# Designing a nanobody against a Kazal-like domain

The target is a Kazal-like domain-containing protein from Myxococcia, and the sequence used here may be just one domain of it.

Target sequence: MCTKIACTKVCGTRGGVQCSSDEFCQFPKGVCSNPTDQYAGTCKKINKGGICPAIAKPVCGCDGKTYINDCKATNAGVNIASEGACKTP

The binder is a 125-residue nanobody, numbered sequentially along its chain without an antibody numbering scheme.

Starting sequence: QVQLQESGGGLVQAGGSLRLSCAASGRTSSIDLIGWFRKAPGKEREFVAAIEMISGRTYYADSVKGRFAFSRDNAKNTVYLQMNSLKPEDTAVYYCVASLDDYFSRNPYDPGTYWGQGTQVTVSS

Predicted complex (target, then binder):
């Protein structure tokens, strides 16, 4: 938690916060790791079983799994590696 | 474990219709998601459609939305994909896929995702 009245909650960088146990650090689409602190993440709630729009815009998660849309990936606590279904090796 | 058997593929003229079937056997009560992917020569395998087994919600790729529709028969162990207004661009091998979760894993060793062997759909001009 930020100790000031209001501030932006940033994770995944030096000096950033650790997300709560029910959250994950969400980076911009296409970023699965942040070894150079080039990106800042935002803590998002993991909400397995959460309701998502019935919209098919598949994304490939950084875990190698195809999610039907980005809401499904976010609810699973998974960053997005790319747009579209995961490519077969 | 789950086994899938696809059927209903074939040759059809543009503008025609086909109905694909995906019959599941084994531990079918554990299936949360059934879907279809397709692979055309020279293209990556792409998502076509999916149905959530408990909620009944359906998802369609933009390229097939309005032309393809899921249905189920009375047995509940078989889902159908009605494909109408078929175009030559729909020519592909169609794979049924079942998942014990709400995602599809590309990893063939993931015990939670099961792929069928594919059925050929050919749409002539």
């Amino acid at each position: 938690m930020c100790t000031k009245i209001a501030c932006t909650k940033v994770c995944g960088t030096r000096g950033g916060v650790q997300c709560s146990s029910d959250e994950f650090c969400q980076f911009p689409k296409g970023v699965c790791s942040n070894p150079t602190d080039q990106y800042a993440g935002t803590c998002k709630k993991i909400n397995k079983g959460g309701i998502c729009p019935a919209i098919a815009k598949p994304v490939c998660g950084c875990d190698g799994k195809t999610y039907i849309n980005d809401c499904k990936a976010t609810n699973a606590g998974v960053n997005i590696a790319s747009e579209g279904a995961c490519k077969t090796p | 474990q789950v086994q899938l058997q696809e059927s209903g593929g074939g040759l059809v003229q543009a503008g025609g219709s086909l109905r694909l079937s995906c019959a599941a056997s084994g531990r079918t009560s554990s299936i949360d998601l059934i879907g279809w992917f397709r692979k055309a020569p020279g293209k990556e395998r792409e998502f076509v459609a999916a149905i959530e087994m408990i909620s009944g919600r359906t998802y369609y790729a933009d390229s097939v939305k309005g032309r393809f529709a899921f249905s189920r028969d009375n047995a509940k162990n078989t889902v159908y994909l009605q494909m109408n207004s078929l175009k030559p661009e729909d020519t592909a091998v169609y794979y049924c896929v079942a998942s014990l979760d709400d995602y599809f894993s590309r990893n063939p060793y993931d015990p939670g995702t099961y792929w069928g062997q594919g059925t050929q759909v050919t749409v002539s001009s």

The target's site comprises a loop from I51 to P58, a strand from G64 to Y67, the adjoining I68 and N69, the helical K72, and a loop from A85 to P89. All structures and outcomes here are computed predictions, with no measurement behind them.

Each design is built on the best sequence so far, called the parent sequence, and compared with it. Mutations always refer to the nanobody.

## 1. Y59F and D102P

Consider Y59F with D102P, which is predicted to worsen binding. In CDR2, Y59 rests against target A54, I55 and I68, whereas phenylalanine exchanges I55 for K72. In CDR3, D102 forms a salt bridge with target K72, but proline only grazes target Y67. Losing that charge pair is a plausible cost, although either mutation could be responsible.

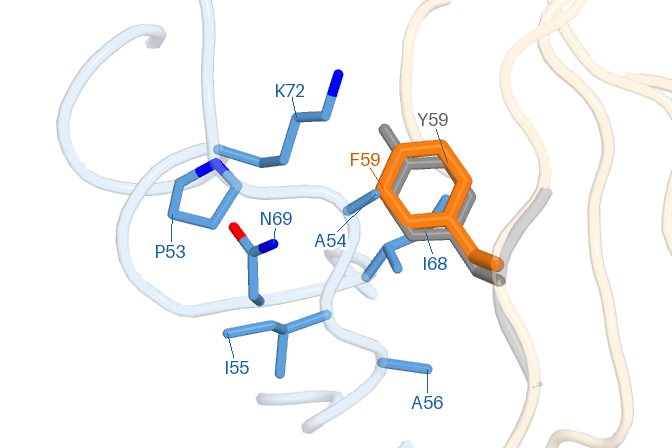
Y59F near target A54, I55, I68 and K72, with the old side chain gray, the new one orange and target residues blue. Here and below, any dashes link polar atoms that lie close in one sampled model; some don't hold up in repeat predictions, and the text doesn't count them.

## 2. G56D and R106V

For G56D with R106V, the model expects binding to rise. CDR2 position 56 makes no lasting target contact as either residue. In CDR3, R106 lies against target C86 and hydrogen-bonds to the K87 backbone, while valine touches T88 instead. Removing a positive charge beside a lysine-rich site may help, as may adding a negative one. Both mutations enter the parent sequence.

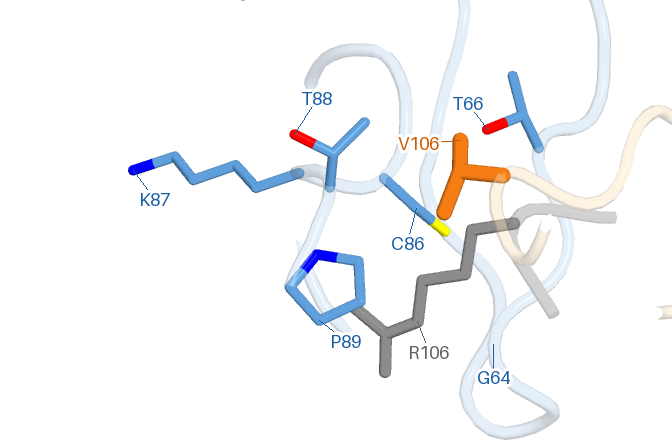
R106V beside target C86, K87 and T88.

## 3. D102E and Y103M

D102E with Y103M is likely to be very detrimental to binding. Glutamate keeps the salt bridge to target K72 but loses the close packing of D102 against it. In CDR3, methionine still meets target K65 and Y67, as Y103 does. Framework residues R45 and F47 lose target T88 and I68, respectively, suggesting that these more flexible side chains shift how the nanobody sits.

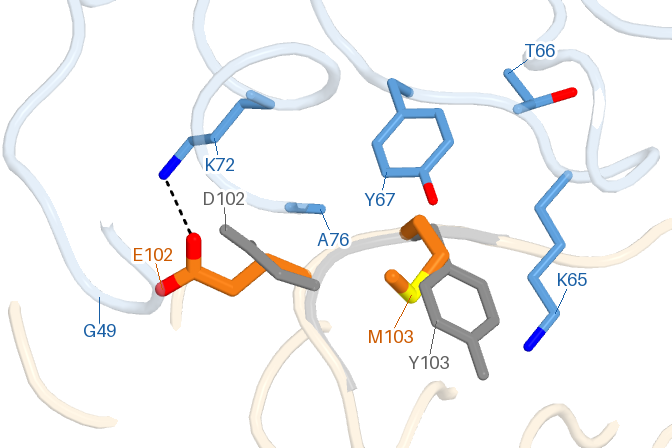
D102E and Y103M near target K65, Y67 and K72.

## 4. Y59S and D110Q

Consider Y59S with D110Q, which is expected to weaken binding greatly. In the parent sequence, Y59 covers target A54 and I68, and D110 in CDR3 skims target K65. The variant cannot be placed reliably, so its contacts are unknown. Serine is probably too small to cover that nonpolar patch, but the lost charge may also count.

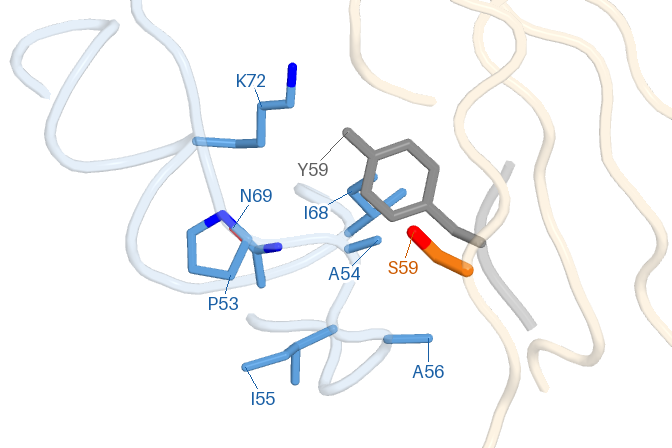
Y59S near target A54, I55 and I68.

## 5. T58M and D110M

For T58M with D110M, predicted binding falls. CDR2 position 58 only brushes target A54, before and after. M110 makes fuller contact with target K65 than aspartate does, while D102 loses its packing against target K72. Extra nonpolar contact may be a poor exchange for a negative charge near a lysine.

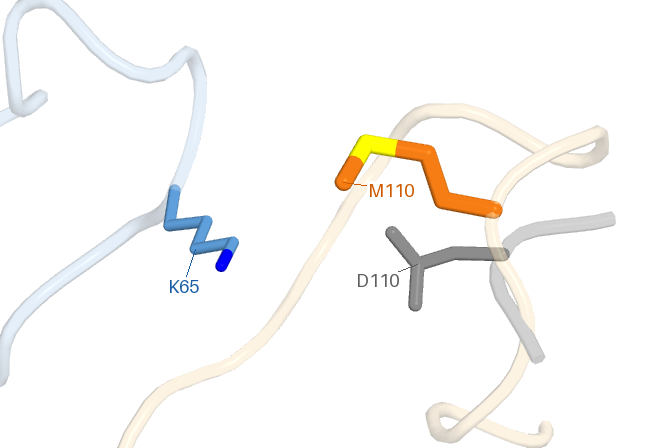
D110M beside target K65.

## 6. D32N and G112Y

D32N with G112Y is likely to benefit binding. Neither position 32 in CDR1 nor 112 in CDR3 holds a steady contact with the target, before or after. Elsewhere, Y59 regains target I55 and the CDR3 residue F104 gains target I68. The effect is therefore probably indirect, perhaps through loop shape, and cannot be assigned to one mutation. Both join G56D and R106V in the parent sequence.

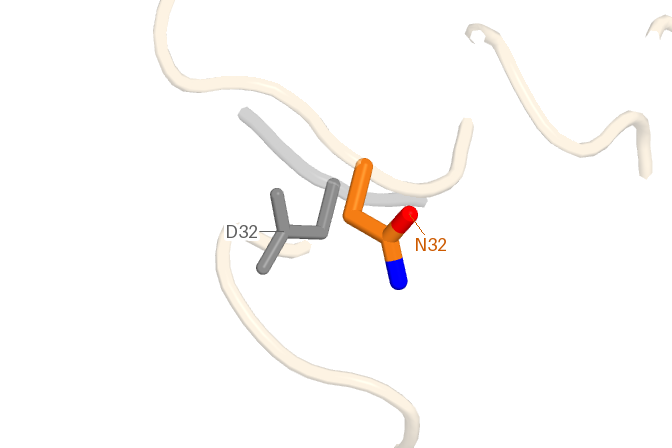
D32N, with no target residue close enough to be drawn.

## 7. Y103K and F104L

Consider Y103K with F104L, which tends to worsen modelled binding. K103 stays against target K65 and Y67 and adds a salt bridge to target D63, while D110 gains one to target K65. Leucine keeps the backbone hydrogen bond that F104 makes with target T66 but loses I68, and D102 no longer lies snugly against target K72. The new charge pairs apparently do not make up for two aromatic rings.

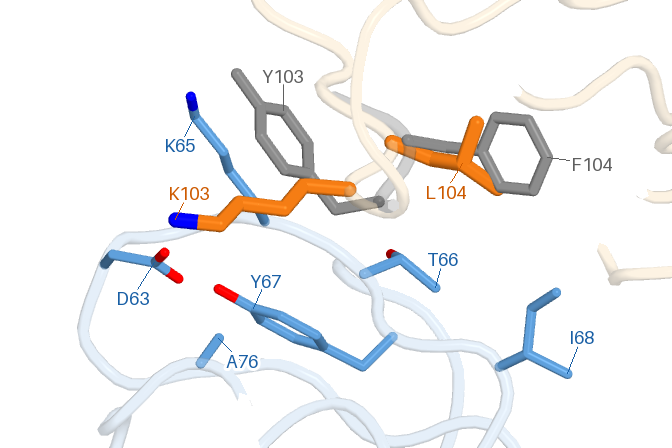
Y103K and F104L near target D63, K65, T66, Y67 and I68.

## 8. S105G and D110S

For S105G with D110S, the model expects binding to fall sharply. Light CDR3 contacts disappear, those of S105 with target G64 and K65 and that of D110 with K65. Meanwhile, Y103 gains a hydrogen bond to target K65, and V106 reaches target C86. These contacts do not explain so large a decline. Glycine may loosen the loop, or the missing charge may matter.

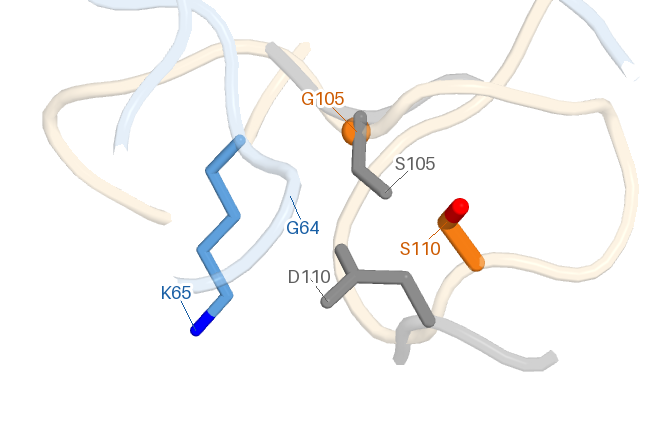
S105G and D110S near target G64 and K65.

## 9. Y103F and S105Y

Y103F with S105Y is likely to harm binding severely. Y103 normally lies against target K65 and Y67, with S105 just reaching G64 and K65, but the variant has no dependable binding pose. Phenylalanine removes only a hydroxyl, whereas tyrosine adds a whole ring beside the target's strand. Crowding at 105 is thus one possible cause.

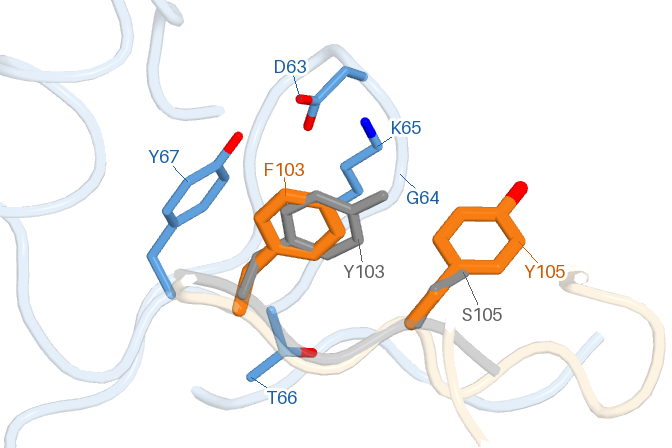
Y103F and S105Y near target G64, K65 and Y67.

## 10. E52A and D110G

Consider E52A with D110G, which is predicted to weaken binding greatly. E52 in CDR2 forms a salt bridge with target K72, and D110 lies at the edge of target K65. Without them, the model finds no convincing placement. Removing two acidic groups that face lysines plausibly undermines the electrostatic match, though their separate contributions are unknown.

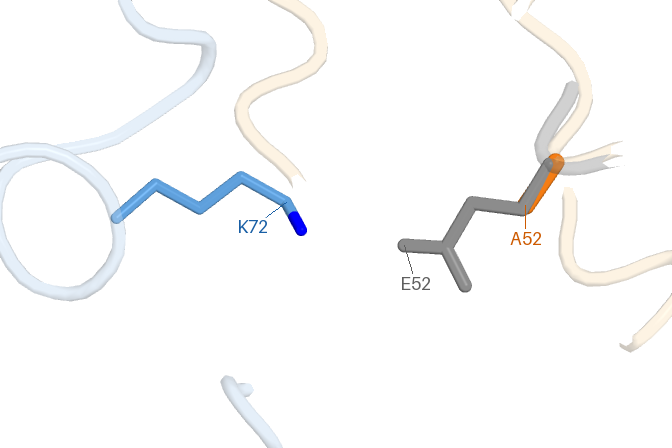
E52A beside target K72, with the variant laid onto the earlier design's pose.

## 11. Y59F and Y103M

For Y59F with Y103M, predicted binding drops steeply. As in design 1, F59 keeps target A54 and I68 but trades I55 for K72. M103 retains target K65 and Y67, and D110 gains a salt bridge to K65. So much survives that the contacts hardly explain the drop, although methionine may fit less closely than a flat ring.

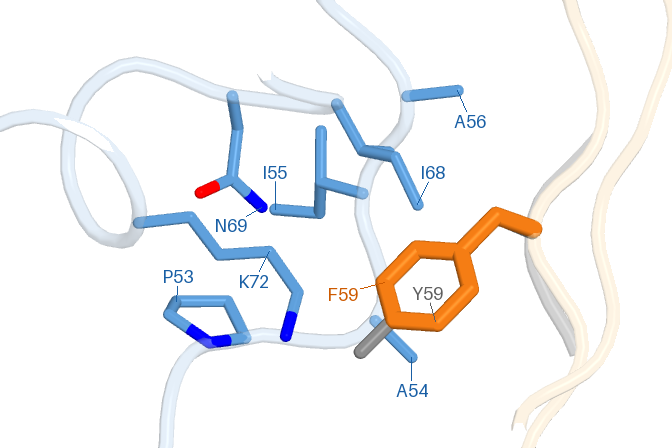
Y59F near target A54, I55, I68 and K72.

## 12. R57N and F104L

R57N with F104L is likely to be strongly detrimental to binding. In CDR2, R57 hydrogen-bonds to the backbone of target C52, which the shorter asparagine no longer reaches. L104 again holds target T66 through its backbone but loses I68. Y103 gains a hydrogen bond to target K65, yet D102 loses its salt bridge to target K72. Several anchors appear to loosen together.

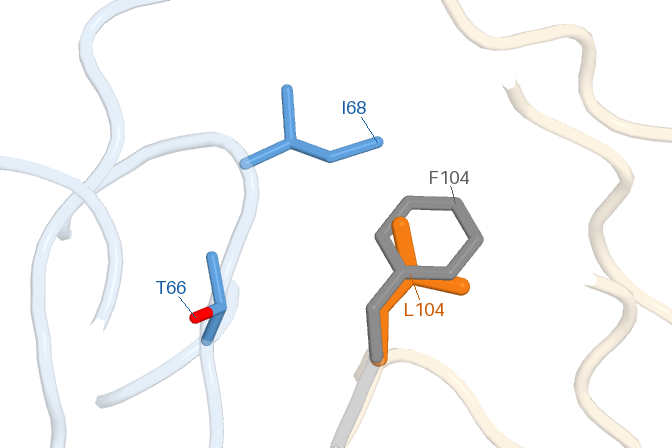
F104L beside target T66 and I68.

## 13. R57Y and Y59H

Consider R57Y with Y59H, which is expected to make binding far worse. The mutated residues are those that hold target C52 and cover target A54, I55 and I68, and the variant's position on the target becomes uncertain. Tyrosine lacks arginine's flexible, charged hydrogen-bond donor, and histidine is probably too small or polar for the patch under Y59.

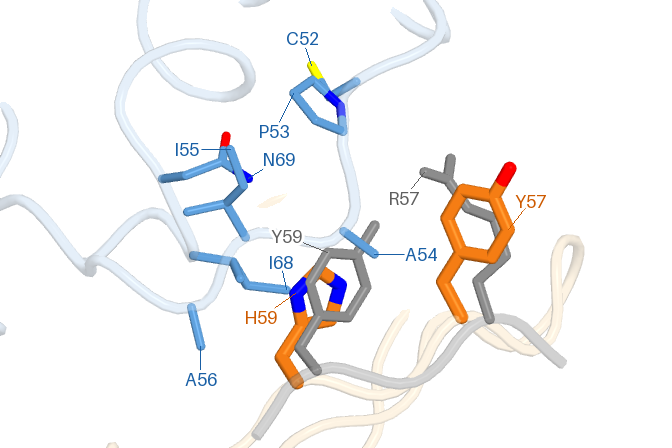
R57Y and Y59H near target C52, A54, I55 and I68.

## 14. R57F and Y103F

For R57F with Y103F, the model expects binding to fall. F57 merely grazes target C52, and its ring cannot replace arginine's hydrogen bond. F103 preserves the contacts with target K65 and Y67. Because Y103F is compatible with a defined pose here, S105Y becomes the stronger suspect in design 9.

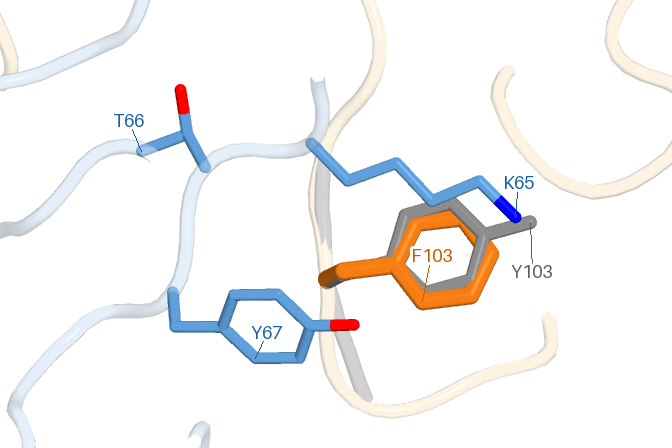
Y103F beside target K65, T66 and Y67.

## 15. R57Y and Y103R

R57Y with Y103R is likely to impair binding. Y57 loses the hydrogen bond to target C52 and finds no replacement. R103 keeps target K65 and Y67, adding a hydrogen bond to Y67 and a salt bridge to D63. S105 also settles against target K65, and D110 forms a salt bridge with it. However, R103 puts a positive charge near that lysine, and this repulsion or the lost C52 bond may outweigh the gains.

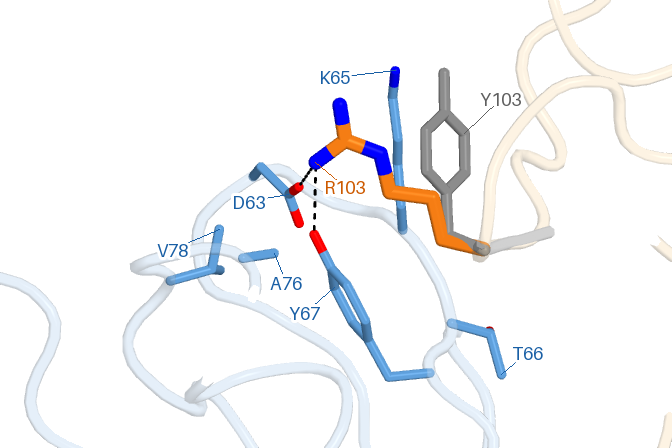
Y103R near target D63, K65 and Y67.

## 16. Y103H and D110T

Consider Y103H with D110T, which tends to worsen modelled binding greatly. Histidine still meets target K65 and Y67, but threonine lacks aspartate's glancing contact with K65, and F104 loses target I68. A smaller ring and a missing charge may together unsettle CDR3 along the strand.

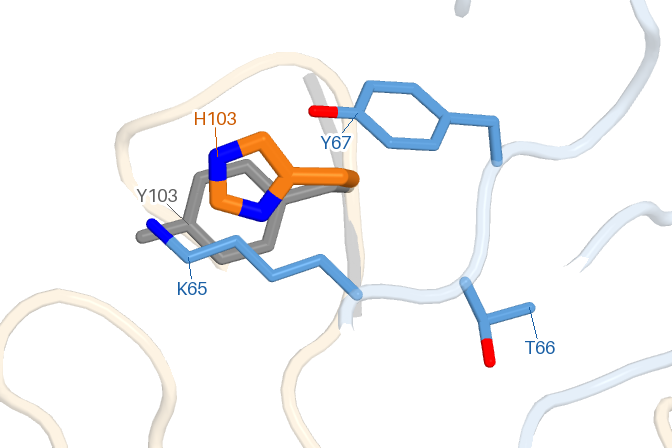
Y103H beside target K65, T66 and Y67.

## 17. R57E and Y103F

For R57E with Y103F, predicted binding declines. E57 leans on target A54 in place of bonding to C52, as a carboxylate cannot donate a hydrogen bond. F103 again keeps target K65 and Y67, while D102 loses its packing against target K72. Adding negative charge is evidently not enough, although the missing hydroxyl at 103 may share the blame.

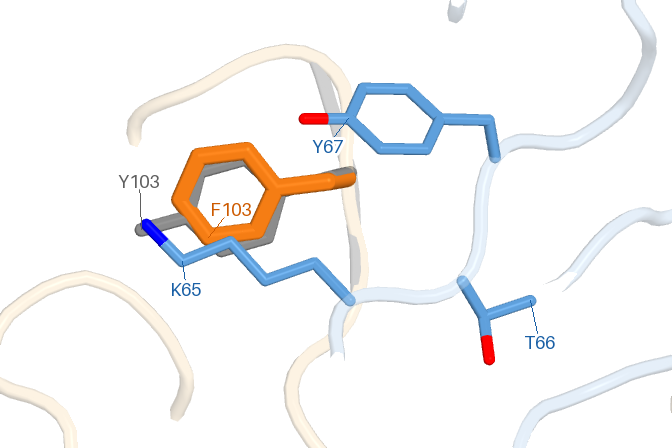
Y103F beside target K65, T66 and Y67.

## 18. I34T and I54R

I34T with I54R is likely to be about neutral for binding. Neither position 34 in CDR1 nor 54 in CDR2 engages the target steadily, before or after, which may be why both accept much more polar side chains. The parent sequence stays as it is.

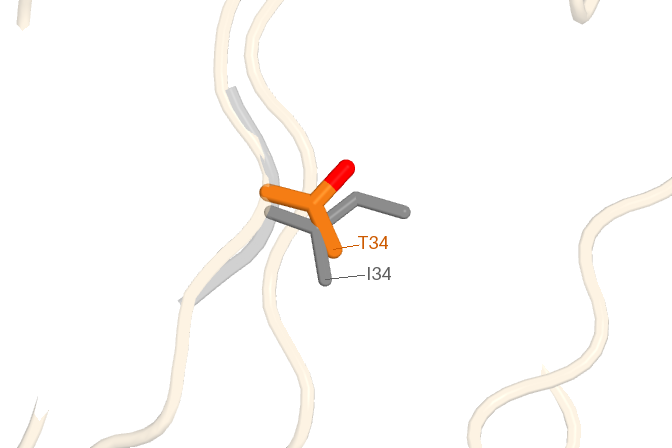
I34T, with no target residue near enough to be drawn.

## 19. A50V and F104Y

Consider A50V with F104Y, which is predicted to reduce binding greatly. In CDR2, valine presses against target I68, which A50 only brushes. Y104 keeps the backbone hydrogen bond to target T66 but loses I68, and R57 gains contact with target A54. Valine may crowd the ring away from I68, or the added hydroxyl may suit this nonpolar spot poorly.

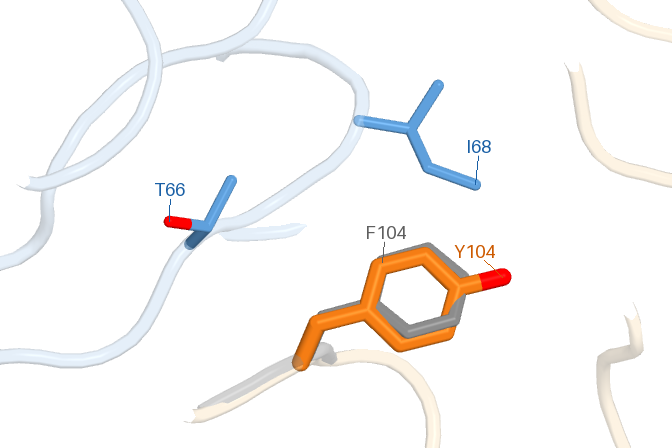
F104Y beside target T66 and I68.

## The final sequence

The best overall is design 6, carrying D32N, G56D, R106V and G112Y. It is predicted to bind far better than the starting sequence, and its interface is modelled with confidence.

Final sequence: QVQLQESGGGLVQAGGSLRLSCAASGRTSSINLIGWFRKAPGKEREFVAAIEMISDRTYYADSVKGRFAFSRDNAKNTVYLQMNSLKPEDTAVYYCVASLDDYFSVNPYDPYTYWGQGTQVTVSS

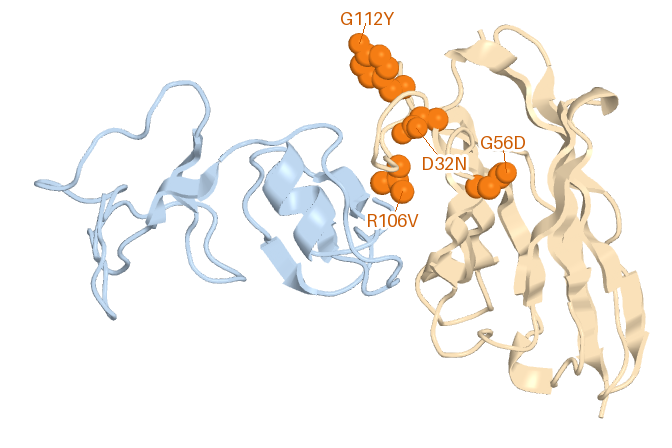
The final complex, with the target pale blue, the nanobody pale orange and side chains that differ from the start as orange spheres.

## What this target wants from a binder

The predictions favor aromatic side chains over the target's nonpolar surface. Y59 covers target A54, I55 and I68, and framework F47 covers target A56, P58 and I68. F104 also touches target I68 while its backbone pairs with T66, and Y103 lies against target K65 and Y67. Every design that replaces Y59, Y103 or F104 is predicted to bind worse, even when the new residue is aromatic, although each includes a second mutation.

The predictions also favor acidic residues facing the target's lysines: E52 and D102 at K72, framework D62 at K57, framework E44 against K87, and D110 near K65. R57 is a positive residue worth keeping, probably because it is long enough to donate a hydrogen bond to the target's C52 backbone.

The changes to avoid, on these predictions, are shrinking the aromatic residues, removing the acids near K72 and K65, and trading Y103 for a salt bridge to target D63. Keeping A50 and S105 also looks prudent. The predicted gains come from paired changes at the edge of the interface or outside it, which leave these central residues in place.